Client: The target is large ribosomal subunit protein uL11 from Borrelia garinii subsp. bavariensis.

Target sequence: MAKKKAISWIKLQVPAAQAAPGAKIGQALGPHGVSGPQFVKEFNERTAKMDPGIVVPVIITVYSDKSFSFIVKTPPASILIKKTIGIESGSKKSNTDKVGTISKEKLMEIVKIKMPDLNAKSESAAFKIISGSARSMGVEVEK

Starting minibinder: SEYEKYMEEKREEAIERLEEMLEKVDVFDGNEENPYYIEAMRYAEEVRKEFPDDPIVQQLANLI

The predicted pose of the binder on its target:
Amino acid sequence: MAKKKAISWIKLQVPAAQAAPGAKIGQALGPHGVSGPQFVKEFNERTAKMDPGIVVPVIITVYSDKSFSFIVKTPPASILIKKTIGIESGSKKSNTDKVGTISKEKLMEIVKIKMPDLNAKSESAAFKIISGSARSMGVEVEK
Amino acid sequence: SEYEKYMEEKREEAIERLEEMLEKVDVFDGNEENPYYIEAMRYAEEVRKEFPDDPIVQQLANLI
Repeated sequence: MAKKKAISWIKLQVPAAQAAPGAKIGQALGPHGVSGPQFVKEFNERTAKMDPGIVVPVIITVYSDKSFSFIVKTPPASILIKKTIGIESGSKKSNTDKVGTISKEKLMEIVKIKMPDLNAKSESAAFKIISGSARSMGVEVEK
Repeated sequence: SEYEKYMEEKREEAIERLEEMLEKVDVFDGNEENPYYIEAMRYAEEVRKEFPDDPIVQQLANLI
């Protein structure tokens, strides 16, 4: 019966540098024996240099000796695209809402942010992947 | 038994590979145009069928 090393995994989305112990984190971590306050302390320290409040996915691994580790993933492409469109829409207030557009240059900035989480080996392959995320949410890619 | 050891090795291999996919593949966006995400989904489905009564494997595969 070899449930060695990792015995459970928890997927959360947590605001960078601004995690707080609370019902949500406690409810997610408590059944797995993970200390919410300890996770919050370590998470906030590790994300201190990030843009405060940006929501990032976290995968927590719980081990058989009651310890845990976690990895912080990059923000979802949808969140990054929405942030960028909001900025572009703000600069053009006179127009009524469209589905949304994003310039190729801005999309490439998102690609660079997402590269650590993409298994693509080139920026052009990664660009196609992130372009797909944009199209799936109704956002057109401009040149 | 030999069968039990074989199944445990397959189980450990599946867990290791699923963990690699969570680490290296963007599974949070669900992008159907991302071939690495599609590969991860297919593998997770195969693993769920292979270990249908293993709650640890099921939990991990369901994160994909």

Consultant: Every structure, gain, loss and neutral effect here is computed rather than measured.

Client: What does E23K+Q59N do?

Consultant: Binder Glu23 touches target Ile71 and hydrogen-bonds through its backbone to Lys73; binder Gln59 meets target Ser8 and Trp9. The calculation favors this mutant, making it the incumbent. Both positions keep their hydrogen bonds, and binder Ile56 gains target Ile7, but nothing clearly explains the improvement.

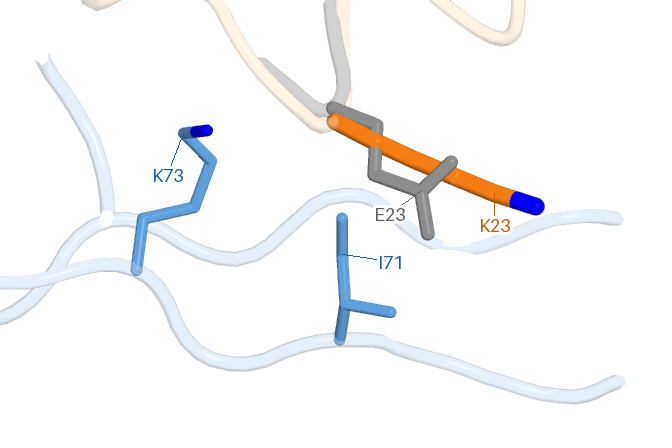
E23K beside target Ile71 and Lys73, with the old side chain gray, the new orange and target residues blue. Each close-up shows one of several predicted models, with close polar atoms joined by dashes; some don't hold up in repeat predictions, and the text doesn't count them.

Client: And E19W+N31R+L63E?

Consultant: Binder Glu19 hydrogen-bonds to target Trp9, Asn31 to target Ile129 and Ser133, and Leu63 rests against target Trp9. Binding is predicted to diminish sharply, so the incumbent stays. No reliable pose emerges, leaving the cause unclear.

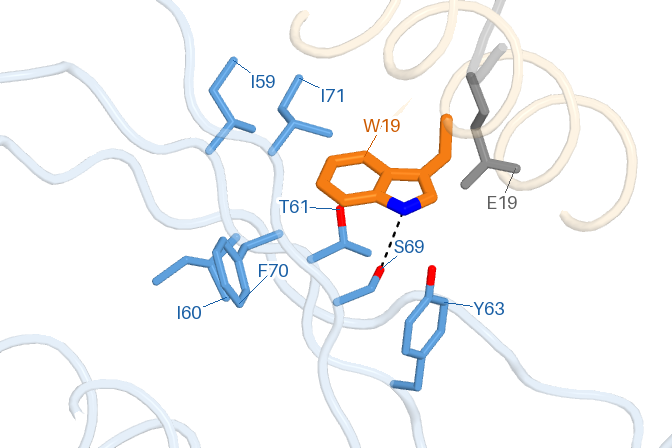
E19W with target Ile59, Thr61 and Ile71.

Client: What about L63M alone?

Consultant: Besides touching target Trp9, this third-helix leucine hydrogen-bonds through its backbone to target Lys11. The substitution is predicted to boost binding and is carried forward. Methionine keeps both contacts and adds packing against target Ile10, Lys11 and Ile59. Its longer, flexible side chain probably fits this strand surface better.

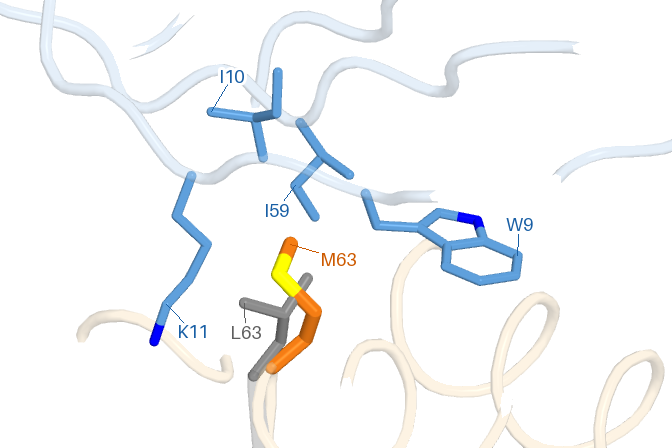
L63M against target Trp9, Ile10, Lys11 and Ile59.

Client: How does E33D+L60M fare?

Consultant: Binder loop residue Glu33 touches target Gly132 and forms a salt bridge with Arg135; binder Leu60 contacts target Trp9. The pair is disfavored by the calculation. Met60 keeps its contact, but Asp33 loses the bridge, plausibly because it is too short. Neither effect is isolated.

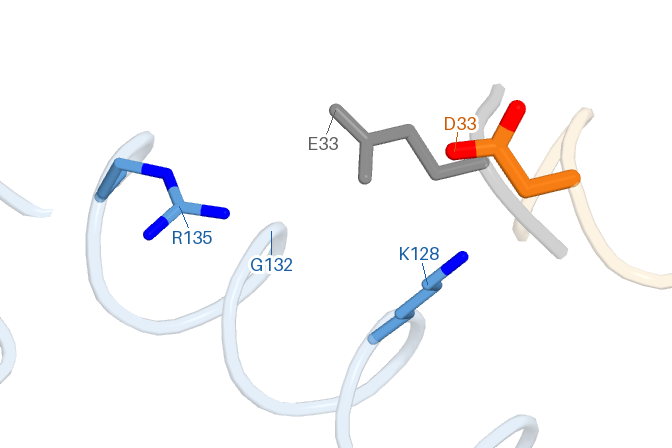
E33D near target Lys128, Gly132 and Arg135.

Client: What happens with V25G?

Consultant: This loop valine only grazes target Lys73 and Asp117. Predicted binding is essentially unchanged, and valine stays. The glycine backbone bonds to target Lys73, while binder Asp26 loses its salt bridge to target Lys114, perhaps an even trade.

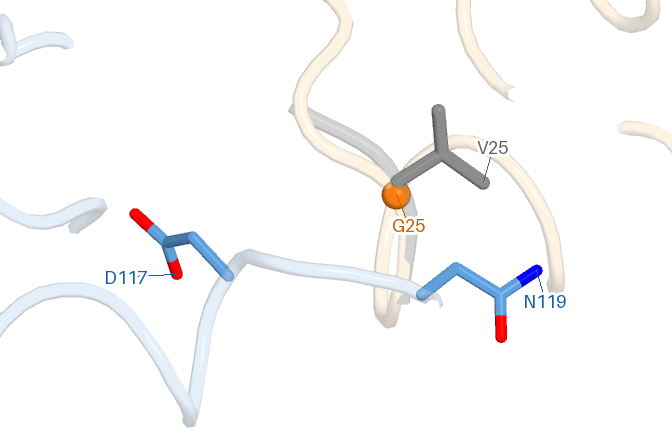
V25G near target Asp117 and Asn119.

Client: And L22Y+D26W?

Consultant: Leu22, in the binder's first helix, contacts target Ile59 and Lys73; binder Asp26 engages target Lys114 and Asp117. The calculation strongly disfavors this mutant. It has no dependable placement, so crowding by the larger rings is only a guess.

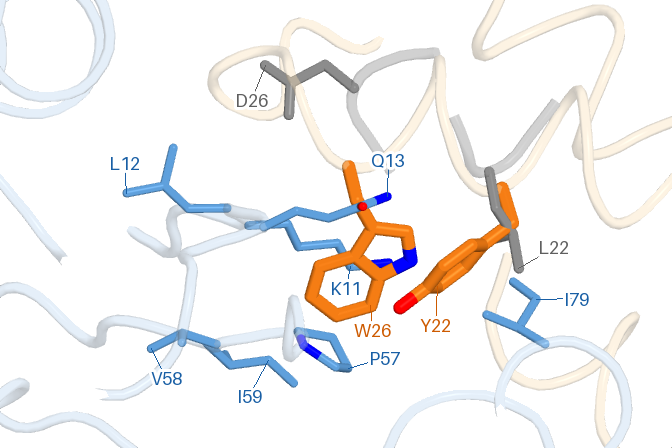
D26W and L22Y, with the old binder overlaid on the new pose, near target Lys11, Pro57 and Ile59.

Client: What does V25R+N59Y give?

Consultant: Binder Val25 makes little contact, while Asn59 hydrogen-bonds to the backbone of target Trp9. These substitutions are predicted to diminish binding greatly. Again the pose is too uncertain to show why.

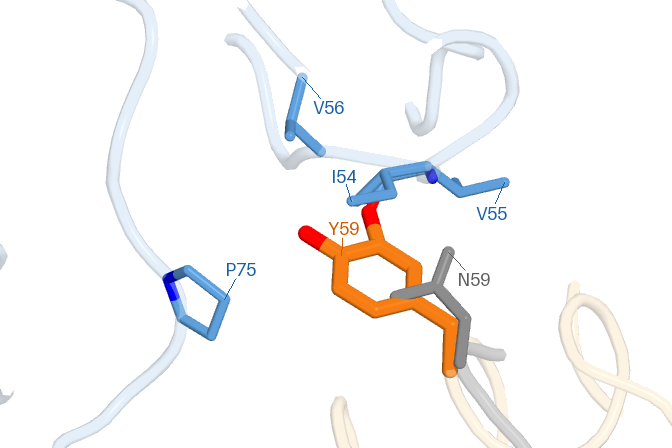
N59Y, with the old binder overlaid on the new pose, near target Ile54, Val55, Val56 and Pro75.

Client: How about D29E?

Consultant: This loop aspartate lies against target Pro76 and Ala77, bonding to the latter's backbone. The calculation is indifferent, so the incumbent stands. Glutamate adds hydrogen bonds to target Ser78 but gives up packing against Ala77, which may offset them.

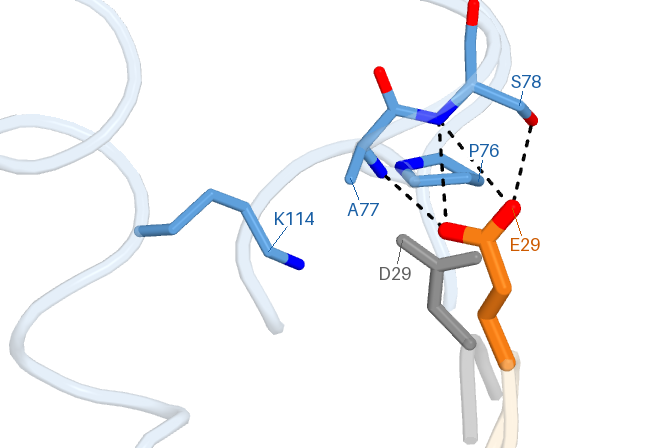
D29E beside target Pro76, Ala77, Ser78 and Lys114.

Client: And K23E+M63L?

Consultant: Binder Lys23 bonds through its backbone to target Lys73, and binder Met63 spans target Trp9, Ile10, Lys11 and Ile59. Restoring the starting residues is disfavored by the calculation. Glu23 keeps the backbone bond, but leucine's packing shrinks to target Trp9. Given the earlier L63M result, losing methionine probably contributes.

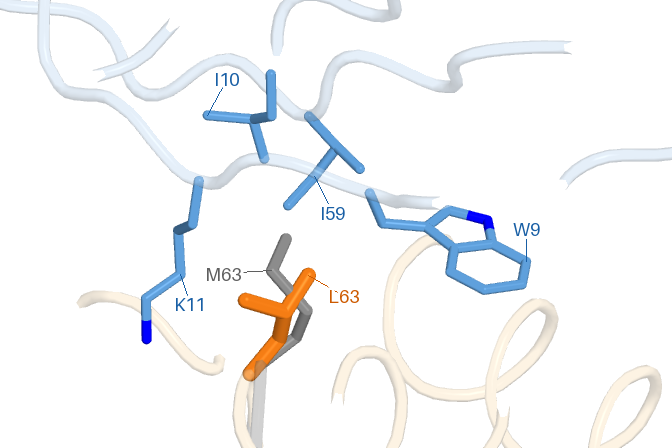
M63L against target Trp9, Ile10, Lys11 and Ile59.

Client: What about V25G+D29E together?

Consultant: Binder Val25 still skims target Lys73 and Asp117, and binder Asp29 sits against target Pro76 and Ala77. The combination is predicted to boost binding slightly and becomes the incumbent. Gly25 bonds backbone to backbone with target Asp117, while Glu29 forms a salt bridge with target Lys114 and a hydrogen bond with Ser133. Each is neutral alone, so glycine's flexibility may help position the longer acid.

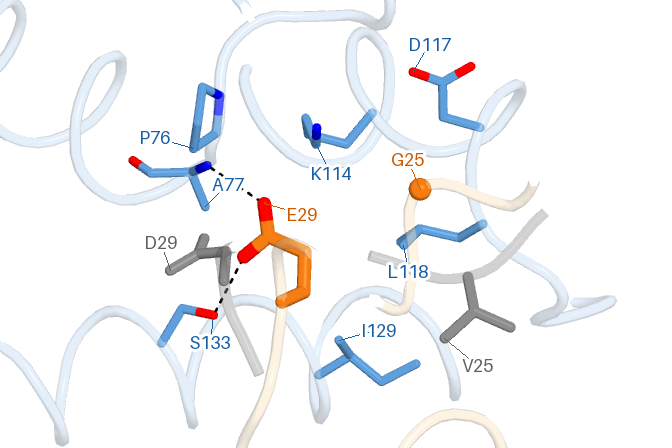
D29E and V25G among target Ala77, Lys114, Asp117 and Ser133.

Client: How does M21F+L22M+N62G compare?

Consultant: Binder Leu22 now touches target Trp9 and Ile59; binder Met21 and Asn62 have no consistent partner. The calculation disfavors this mutant. Met22 preserves the packing, and the other two remain uninvolved, but binder Gly25 loses its bond to target Asp117. The cost may be indirect, perhaps from Gly62 loosening the third helix.

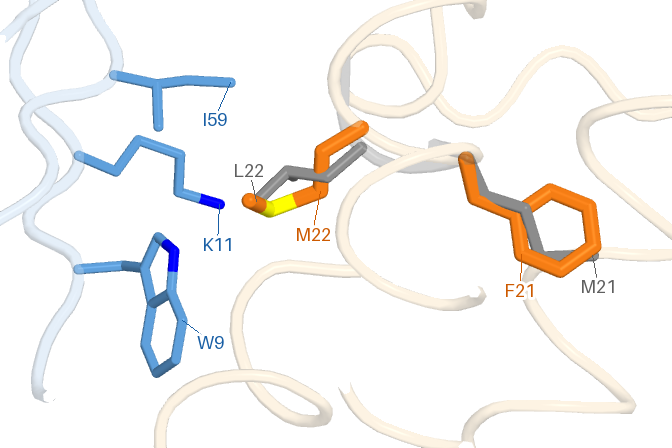
L22M and M21F with target Trp9, Lys11 and Ile59.

Client: And L22F+K23Y+K24R?

Consultant: Binder Leu22 meets target Trp9 and Ile59, Lys23 meets target Ile71 and Lys73, and Lys24 meets target Leu118 and Asn119. Predicted binding holds about level, and none is adopted. Phe22 adds target Lys11, Tyr23 hydrogen-bonds to target Trp9 and Thr61, and Arg24 to target Asn119. Losses elsewhere, including binder Gly25's backbone bond, may cancel these gains.

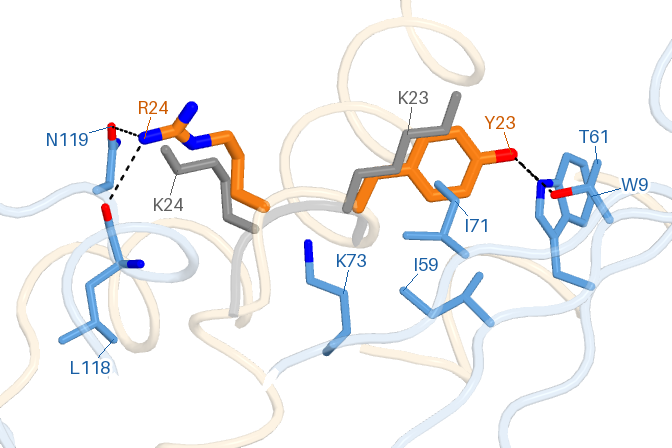
K23Y and K24R near target Trp9, Thr61, Leu118 and Asn119.

Client: What does L22M+V47A do?

Consultant: Binder Leu22 leans on target Trp9 and Ile59; Val47, in the binder's second helix, has no lasting target contact. The calculation shows no real preference, leaving the incumbent in place. Methionine reaches the same partners, suggesting it can stand in for leucine.

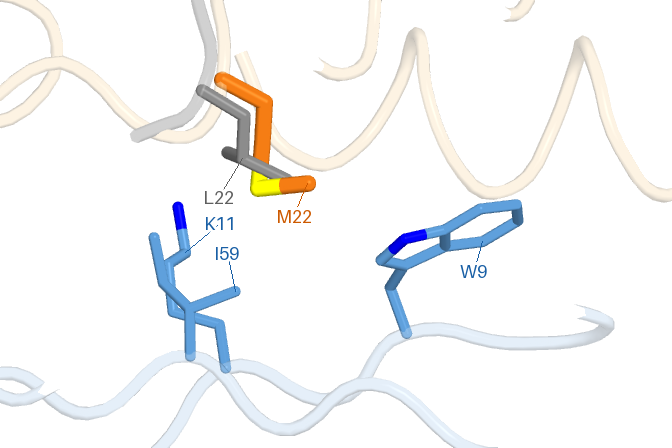
L22M beside target Trp9, Lys11 and Ile59.

Client: And N31S?

Consultant: This loop asparagine touches target Gly132 and hydrogen-bonds to Ser133 and the Ile129 backbone. Its replacement is predicted to diminish binding. Serine only brushes that target helix, probably being too short to make those bonds.

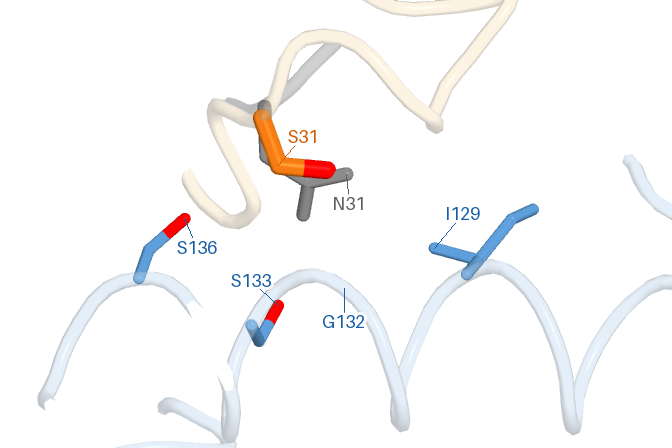
N31S facing target Ile129, Gly132, Ser133 and Ser136.

Client: What about E29D+Y36T?

Consultant: Binder Glu29 links target Ala77, Lys114 and Ser133, while Tyr36, in the binder's second helix, covers target Asn119, Ala120 and Ile129. This pair is disfavored by the calculation. Asp29 loses target Lys114 and Ser133, and Thr36 hardly reaches the surface. Either shortening could be responsible.

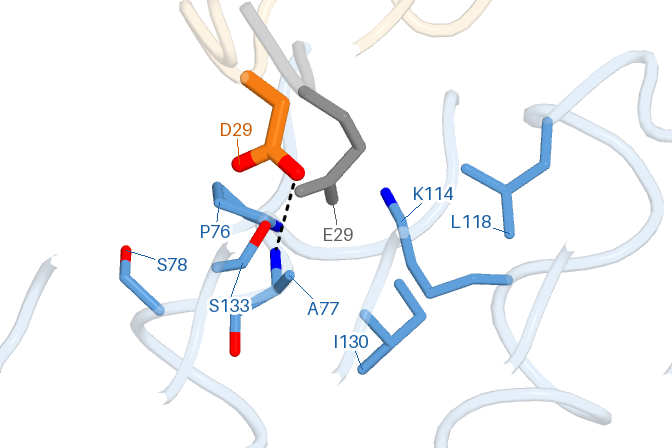
E29D near target Ala77, Lys114 and Ser133.

Client: How does E19W+K24L+F28W fare?

Consultant: Binder Glu19 bonds to target Trp9, Lys24 bonds to target Leu118's backbone, and Phe28 nestles among target Lys11, Pro57, Ile59 and Lys73. The mutant is predicted to diminish binding. Trp19 contacts target Trp9, Ile59 and Ile71, and Trp28 keeps phenylalanine's partners. However, Leu24 cannot make lysine's hydrogen bond, and binder Asp26 and Glu29 lose contacts, suggesting a disturbed loop.

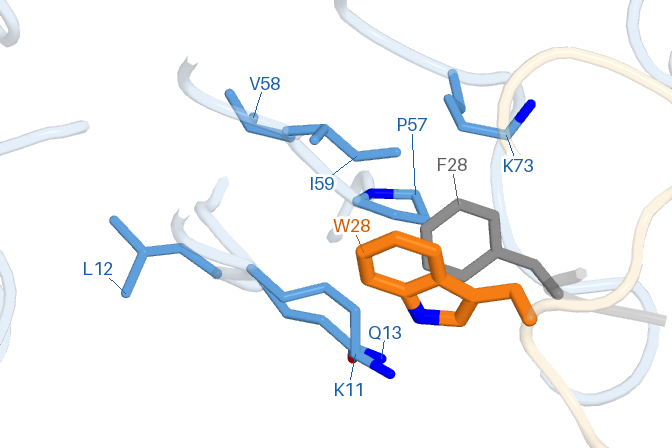
F28W among target Lys11, Pro57, Ile59 and Lys73.

Client: And E19T+L22M+L60A?

Consultant: Binder Glu19, Leu22 and Leu60 all touch target Trp9, with Glu19 hydrogen-bonding to it and Leu22 also reaching target Ile59. The calculation favors this mutant, which becomes the incumbent. Thr19 scarcely contacts Trp9, Met22 and Ala60 stay against it, and binder Met63 regains target Ile59. Smaller neighbors may let the helices settle around the tryptophan, though no single substitution can take the credit.

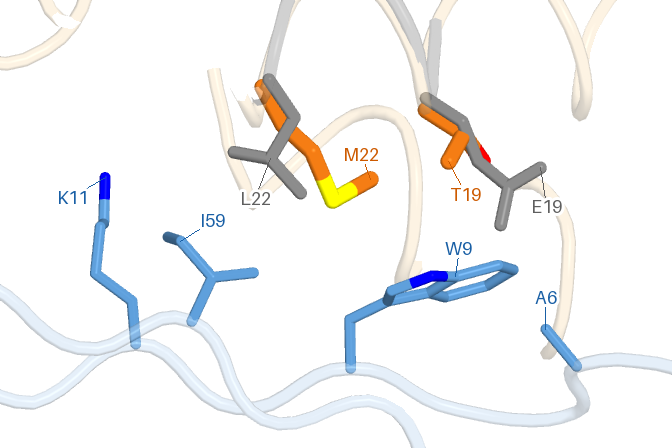
L22M and E19T around target Ala6, Trp9, Lys11 and Ile59.

Client: Which design is best overall?

Consultant: That one, carrying E19T+L22M+E23K+V25G+D29E+Q59N+L60A+L63M. Together these are predicted to boost binding greatly over the start.

Final sequence: SEYEKYMEEKREEAIERLTEMMKKGDVFEGNEENPYYIEAMRYAEEVRKEFPDDPIVQNAANMI

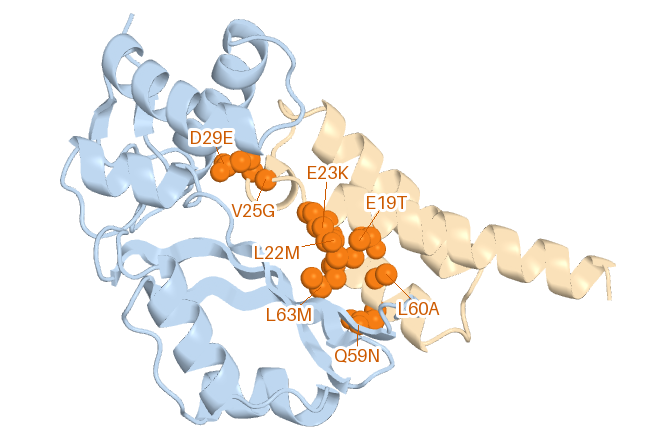
The whole final complex, with the target pale blue, the binder pale orange and side chains differing from the start as orange spheres.

Client: What does this target want from a binder?

Consultant: The predictions favor a hydrophobic face over the target's strands, around Trp9 and Ile59, and a polar loop along its helices. On that face, binder Met63 has the clearest support, probably for its length and flexibility. Binder Phe28 supplies aromatic packing, and position 22 accommodates leucine or methionine. Small residues at 19 and 60 are favored together with Met22, and Lys23 together with Asn59.

In the binder's loop, the predictions favor reach: Asn31 for target Ile129 and Ser133, Glu33 for target Arg135 and, modestly, Glu29 for target Lys114 when accompanied by binder Gly25. Binder Tyr36 adds packing against target Asn119.

They argue against shortening binder position 31 and, less certainly, 33 or 36. Mutants containing Trp19, Tyr22 with Trp26, or Arg25 with Tyr59 are also disfavored, although those substitutions appear only in combinations. Extra contacts from larger side chains seem to offer little when the loop's hydrogen bonds are lost in exchange.